# A helical minibinder for a glycosyltransferase surface

This site poses a problem of mixed chemistry: exposed tryptophans and leucines need nonpolar cover, while the arginines, glutamates and backbone groups beside them need water or polar partners. The target is a glycosyltransferase family 4 protein from Acidobacteriaceae, possibly a single domain of it, and the 67-residue binder meets it with helices 1 and 3. Nothing here is measured: structures and binding effects are all computational predictions.

Target sequence: MGIPSEKVHTIPYGVRLERFQPTGEPPVDRLEILFVGNVGLRKGVPYLLEAFARLRHPNKRLRVVGGMSREFPAVLERLPKEHVEFTGILPQQQVAEIMSRSHLLVLPSVEEGLALVQGQALACGCPVLATTNTGGEDLFHDEVEGFIVPIRDVEALTDRMERIAQDPALQQRLRAAGLERVKHLGGWETYGDRWEKLLQNSLTAKR

Starting binder: SDEERRQIRKLIETLRRIADLVEGHDPGRAAEVRETADKIKDALDNDDDDRFMIEIEALEDIFMQVL

Here is the predicted structure of the unmutated complex.
Amino acid sequence: MGIPSEKVHTIPYGVRLERFQPTGEPPVDRLEILFVGNVGLRKGVPYLLEAFARLRHPNKRLRVVGGMSREFPAVLERLPKEHVEFTGILPQQQVAEIMSRSHLLVLPSVEEGLALVQGQALACGCPVLATTNTGGEDLFHDEVEGFIVPIRDVEALTDRMERIAQDPALQQRLRAAGLERVKHLGGWETYGDRWEKLLQNSLTAKR
Amino acid sequence: SDEERRQIRKLIETLRRIADLVEGHDPGRAAEVRETADKIKDALDNDDDDRFMIEIEALEDIFMQVL
């Protein structure tokens, strides 16, 4: 069953395919969960940390890639961080390599934002778990290339990570679907043309 | 690649058209689009992939505010 087209925004995504492509696969004996972005409250990092702590897996790791908001270290003191690595900001080439070797990228943002990292992850063969306000609904379909869950929903985040952990065939299916989806995004010329059309339509409707 | 660079040059042309489109509705946002397009061109000319993506993200923030 598809979502009616008038509900889904077609927000363009651009991906540097020279940089973001599969260069490996996630390990078979460890669960690799990834976050890439500003490490703070707006990106929902506390909810991810809580969900990851609830995830029962004998050999799990969460890598949190990005710069930390000034206020976040104090918040982090009260949050679970077992098996979590905070890397700081990394070059895009290294991010792409990490994405290629991760089972799932999680983008649990609370505040609305368009996150290019989702397209980058799909291009590296990394399925995406995103909240409803990140632009993910315009990039991929829930249960096809990844998962879309409500904001602030620790249980939903945990559940989707658990499904990835327990079902390698599911992870591979999502991976393949994401790689196919990226082929249909088009290049940077198409990206620009889609933005022009979207903005034309928006500005015309406001008259 | 040469093809990707060609497509980014086309993107830059389109961004300048978008700035013209936005000008009548929000001159401040139109100026921001033009400035970002110039920064994207500079990043392309210097093969600065990290800068390019920074400017793409900035551009998208501008566009979401226009929507």

Mutations are always in the binder. Residues numbered above 67 belong to the target, and lower-numbered ones are the binder's unless labelled otherwise.

## Around Trp188 and Tyr191

Round 1. In this model, I8R/A58N appears to weaken binding. Ile8, on helix 1, lies against Trp188; Arg8 keeps that contact but brings its positive charge near target Arg16. Asn58 makes no lasting contact. Repulsion may contribute, but neither mutation is tested alone.

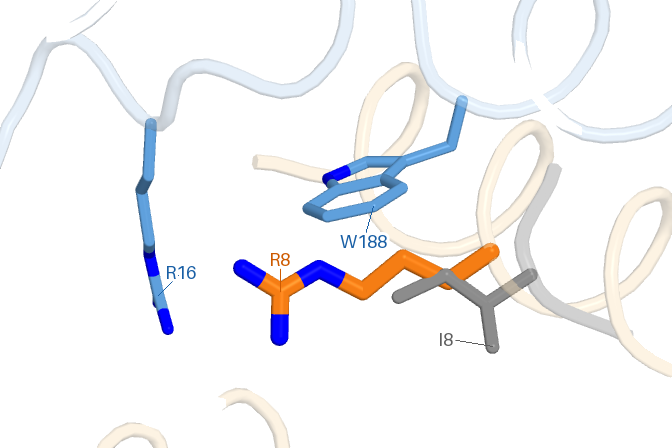
I8R beside target Arg16 and Trp188, with the old side chain gray, the new one orange and target residues blue. Here and below, any dashes link polar atoms that lie close in one sampled model; the discussion ignores those that don't recur across predictions.

Round 2. I8Y/L21K/E60D gives a predicted loss of affinity. Tyr8 still meets Trp188. Lys21 trades leucine's contacts with Leu199, Gln200 and Leu203 for a salt bridge to Glu196. On helix 3, Asp60 bonds to the Leu114 backbone but, one carbon shorter than glutamate, loses the hydrogen bond to Tyr191.

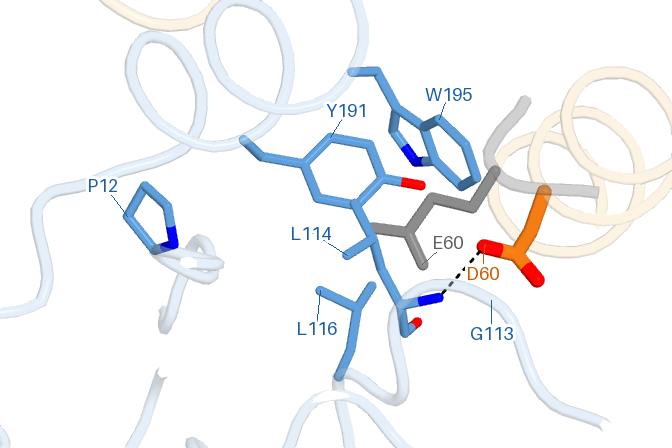
E60D with target Leu114, Leu116, Tyr191 and Trp195.

Round 3. Built from the running best, Q7L/L21P is predicted to be a far weaker binder. Gln7 sits against Gly187, Trp188 and Glu189 and hydrogen-bonds to the Trp188 backbone, which leucine's side chain cannot do. Pro21 only grazes Gln200 and Leu203 and may distort helix 1.

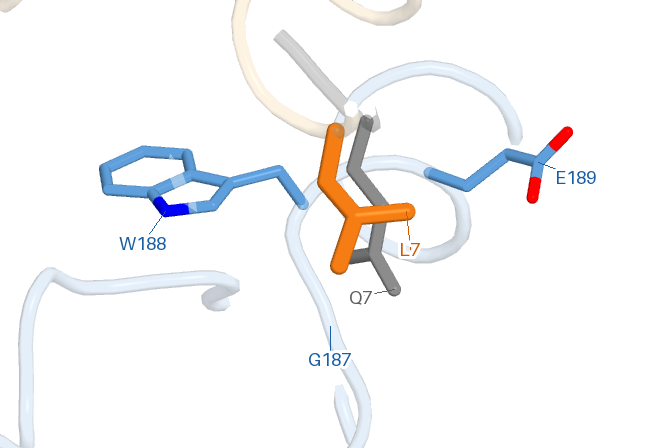
Q7L with target Gly187, Trp188 and Glu189.

Round 4. D50S/E60D performs worse than the running best in the model. Ser50 gives up a marginal contact with Gln92. Asp60 touches Leu114 but again loses Leu116 and Tyr191, suggesting that this position needs glutamate's reach.

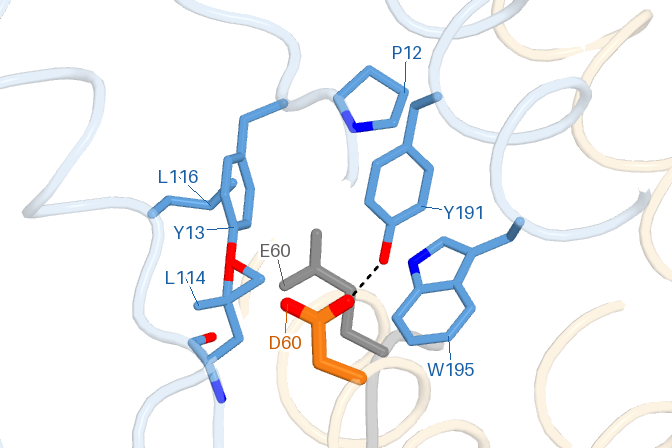
E60D among target Leu114, Leu116, Tyr191 and Trp195.

Round 5. M53Y/M64S appears to improve modelled binding, and becomes the running best. Tyr53 keeps methionine's contacts with Gln92, Leu116 and Trp188, loses target Arg16, and adds a hydrogen bond to the backbone of target Gly14. A ring tipped with a hydroxyl plausibly suits this partly polar spot. Ser64, lightly touching the Glu111–Gly113 loop, may share the credit.

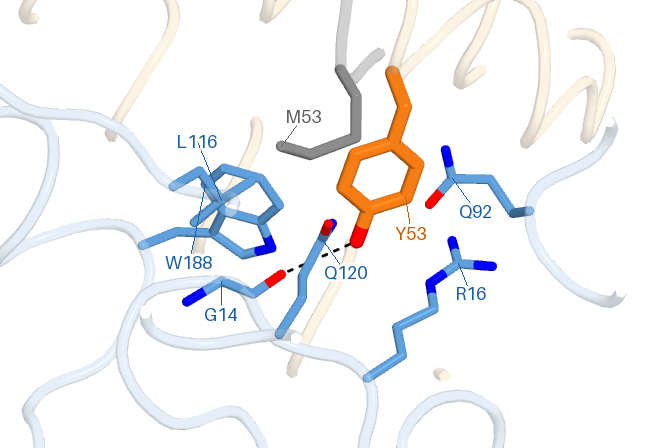
M53Y with target Gly14, Arg16, Gln92, Leu116 and Trp188.

## Along the Trp195 helix and its flanks

Round 6. For L11F/I18L/L21A, predicted affinity falls. Phe11 extends from Trp188 to Tyr191 and Gly192, and Leu18 keeps isoleucine's partners, Trp195, Glu196 and Leu199. Ala21 hardly reaches Leu203 and leaves Leu199 and Gln200, so lost nonpolar cover is a likely cost.

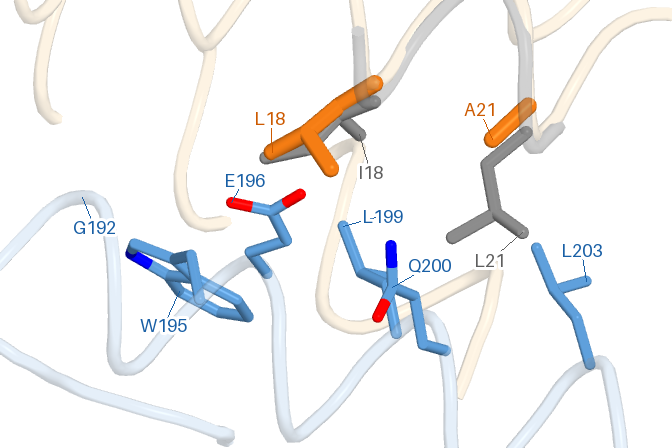
I18L and L21A with target Trp195, Glu196, Leu199, Gln200 and Leu203.

Round 7. The E3I/R6M/F63H variant is computed to be much the weaker binder. Ile3 makes no lasting contact, and Met6 drops arginine's salt bridge to Glu189. His63 keeps Trp195 and gains Gly113 but loses Leu199; its smaller, polar ring probably suits this greasy patch less than phenylalanine does.

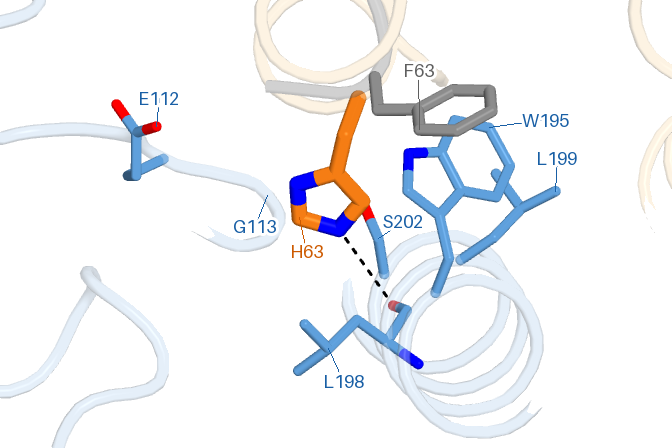
F63H with target Gly113, Trp195 and Leu199.

Round 8. I8R/I54Y/E57M outperforms the running best in the prediction and replaces it. Arg8 again rests on Trp188 near target Arg16, so that charge pairing is tolerable here. Tyr54 has no steady partner, and Met57 exchanges a hydrogen bond to the target Asn38 backbone for glancing contacts with Leu116 and Gln120. Elsewhere, Asp50 gains a salt bridge to target Arg19, but the mutated residues' own contacts do not explain the gain.

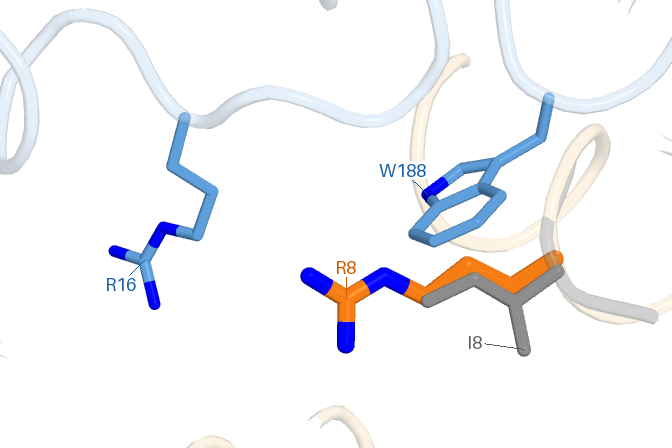
I8R next to target Arg16 and Trp188.

Round 9. In this model, D50N/V66P/L67V appears to reduce binding. Asn50 loses the Arg19 salt bridge on the target. At the binder's C-terminus, Pro66 leaves Leu199 and Leu203 for Glu111, while Val67 holds Lys206 but loses Trp195, Leu198 and Leu199. Uncovering these nonpolar residues probably hurts.

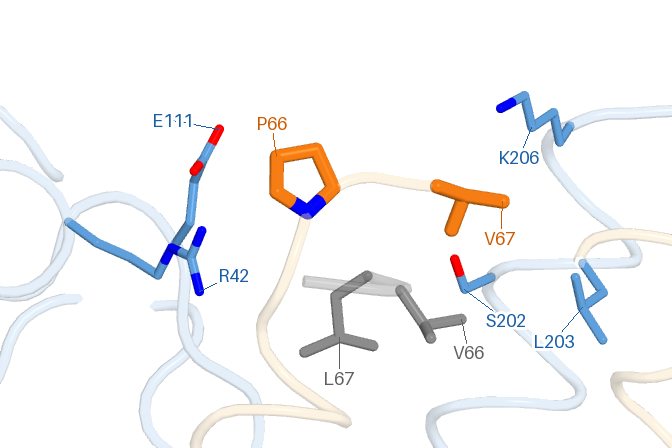
V66P and L67V with target Glu111, Leu203 and Lys206, the old binder laid onto the new pose.

Round 10. R17F/E60L/F63L brings a large predicted loss of affinity. The mutations remove Arg17's salt bridge to Glu196, Glu60's hydrogen bonds to Tyr191 and the Leu116 backbone, and the ring against Trp195 and Leu199. The model cannot place this variant reliably, so its new contacts are unknown.

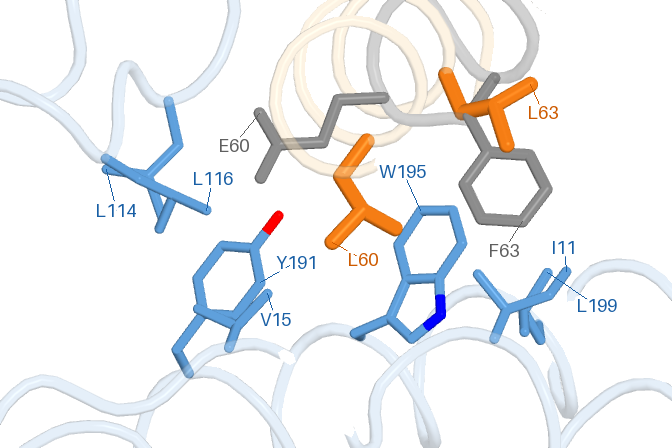
E60L and F63L with target Leu116, Tyr191, Trp195 and Leu199.

Round 11. Made from the running best, E4M/Q7R/V66I is expected to bind far more weakly. Met4 still touches target Ile11, and Ile66 preserves valine's contacts. Arg7 only brushes Trp188 and loses the backbone hydrogen bond, making it the likeliest cause, in line with round 3.

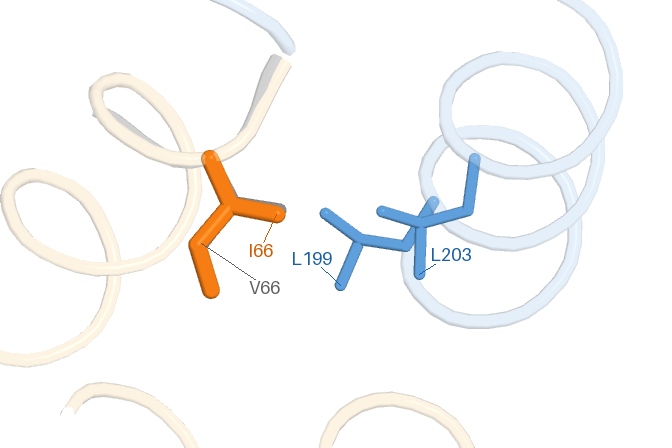
V66I with target Leu199 and Leu203.

Round 12. L15F/L21M/E35A performs better than the running best in the model and is carried forward. Met21 retains Leu199, Gln200 and Leu203, as a long nonpolar side chain can. Phe15 just reaches Tyr191, and Ala35, on helix 2, has no target partner. The contacts change too little to explain the improvement.

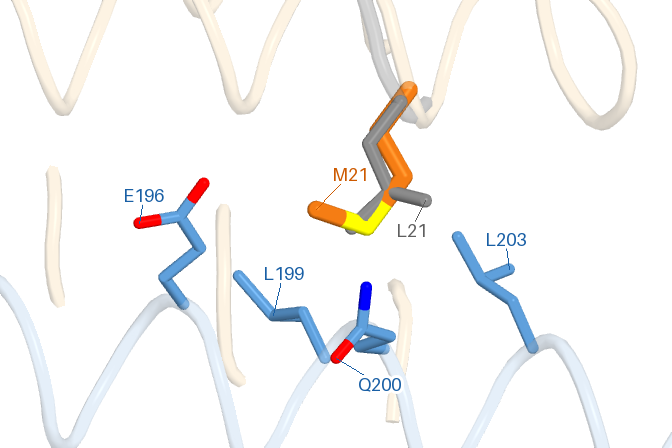
L21M with target Leu199, Gln200 and Leu203.

## Polar contacts at the center and rim

Round 13. E4I/E60M appears to leave modelled binding far worse. Ile4 keeps the contact with target Ile11. Met60 still lies against Tyr191 and Trp195 but loses both of glutamate's hydrogen bonds. It also removes a like-charge pairing with Glu112, which suggests those bonds outweigh the repulsion.

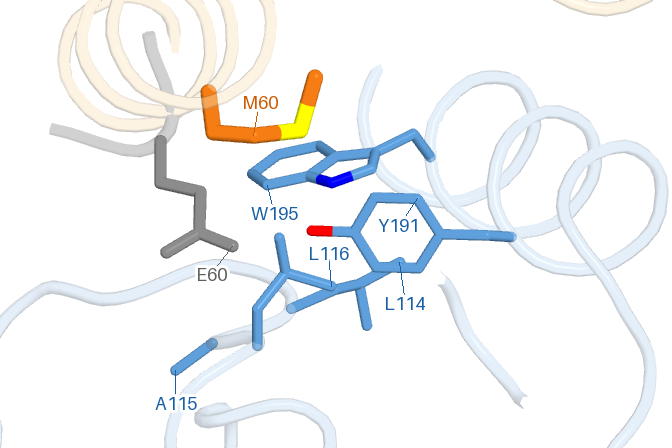
E60M with target Ala115, Leu116, Tyr191 and Trp195.

Round 14. K10V/D50N/I62V leaves predicted affinity about level, and the running best stands. Val10 loses the salt bridge to Glu189 and Asn50 the one to target Arg19, though Asn50 keeps its hydrogen bond to the Gln92 backbone. Val62 has no steady contact. Both salt bridges look dispensable, perhaps because water competes for them.

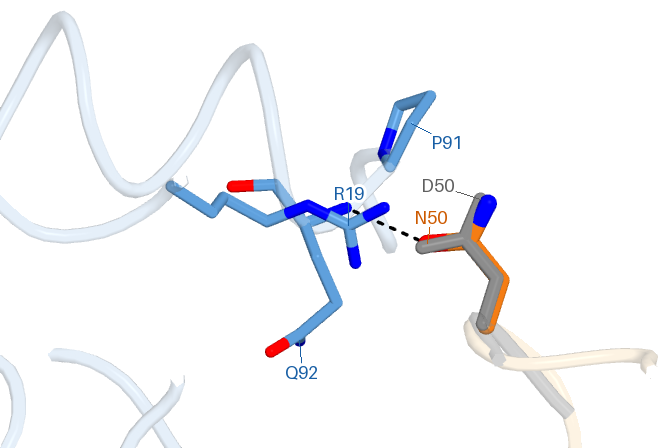
D50N with target Arg19, Pro91 and Gln92.

Round 15. The F15Y/D50E/Q65D variant is predicted to be far weaker than the running best. Tyr15 still grazes Tyr191. Glu50 keeps the bridge to target Arg19 but loses Gln92, and Asp65 loses glutamine's contact with target Arg42. Tyr53's backbone hydrogen bond also disappears, so helix 3 may sit less well.

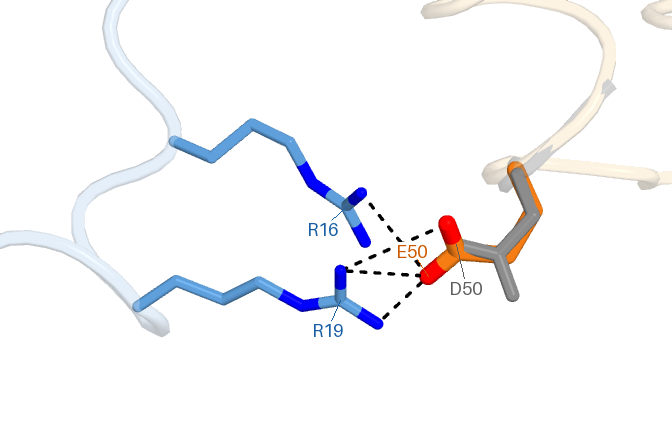
D50E with target Arg16 and Arg19, the old binder laid onto the new pose.

Round 16. K10V/D47G performs on a par with the running best in the model and is not kept. Val10 touches Glu189 without a salt bridge, again at no evident cost. Loop position 47 has no lasting target contact before or after.

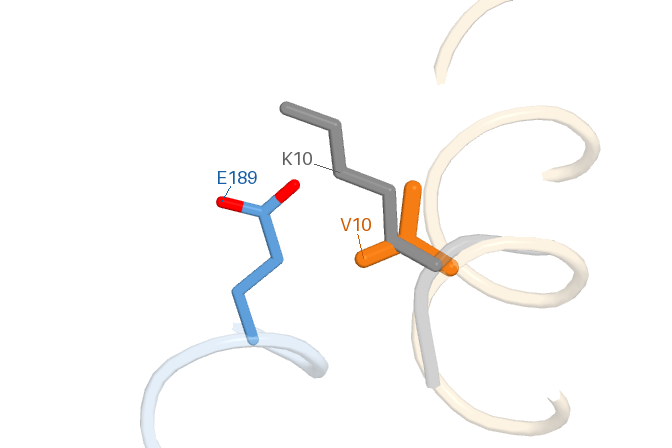
K10V with target Glu189.

## The whole interface

The best design comes from round 12 and carries I8R/L15F/L21M/E35A/M53Y/I54Y/E57M/M64S. It is predicted to bind far better than the start, with a confidently modelled interface.

Final binder: SDEERRQRRKLIETFRRIADMVEGHDPGRAAEVRATADKIKDALDNDDDDRFYYEIMALEDIFSQVL

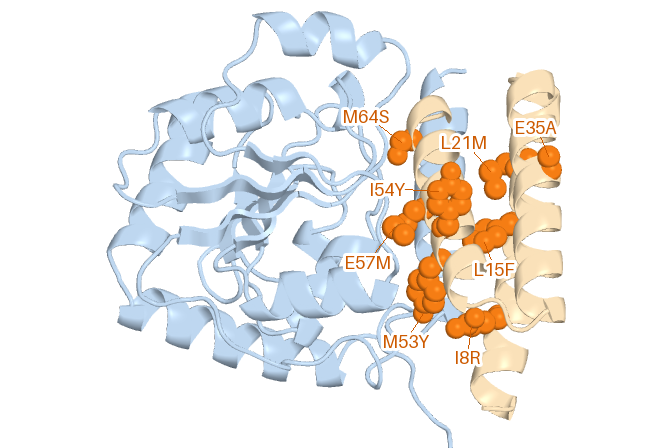
The final complex, target pale blue and binder pale orange, with side chains that differ from the start as orange spheres.

Because mutations come in groups, the preference at each position is an inference. The predictions favor nonpolar cover along the target helix from Trp188 to Leu203: Leu11 on Trp188, Ile18 and Phe63 on Trp195 and Leu199, leucine or methionine at 21, and Val66 and Leu67 at the far end.

Within that cover, they favor polar groups that reach specific partners: Glu60 for Tyr191 and the Leu116 backbone, Tyr53 for the backbone of target Gly14, Gln7 beside Trp188, and aspartate or asparagine at 50 for the Gln92 backbone. The salt bridges from positions 10 and 50 appear optional. They disfavor shortening Glu60 or making it nonpolar, replacing Gln7 or Phe63, putting a small or charged residue at 21, and introducing proline into the contacting helices.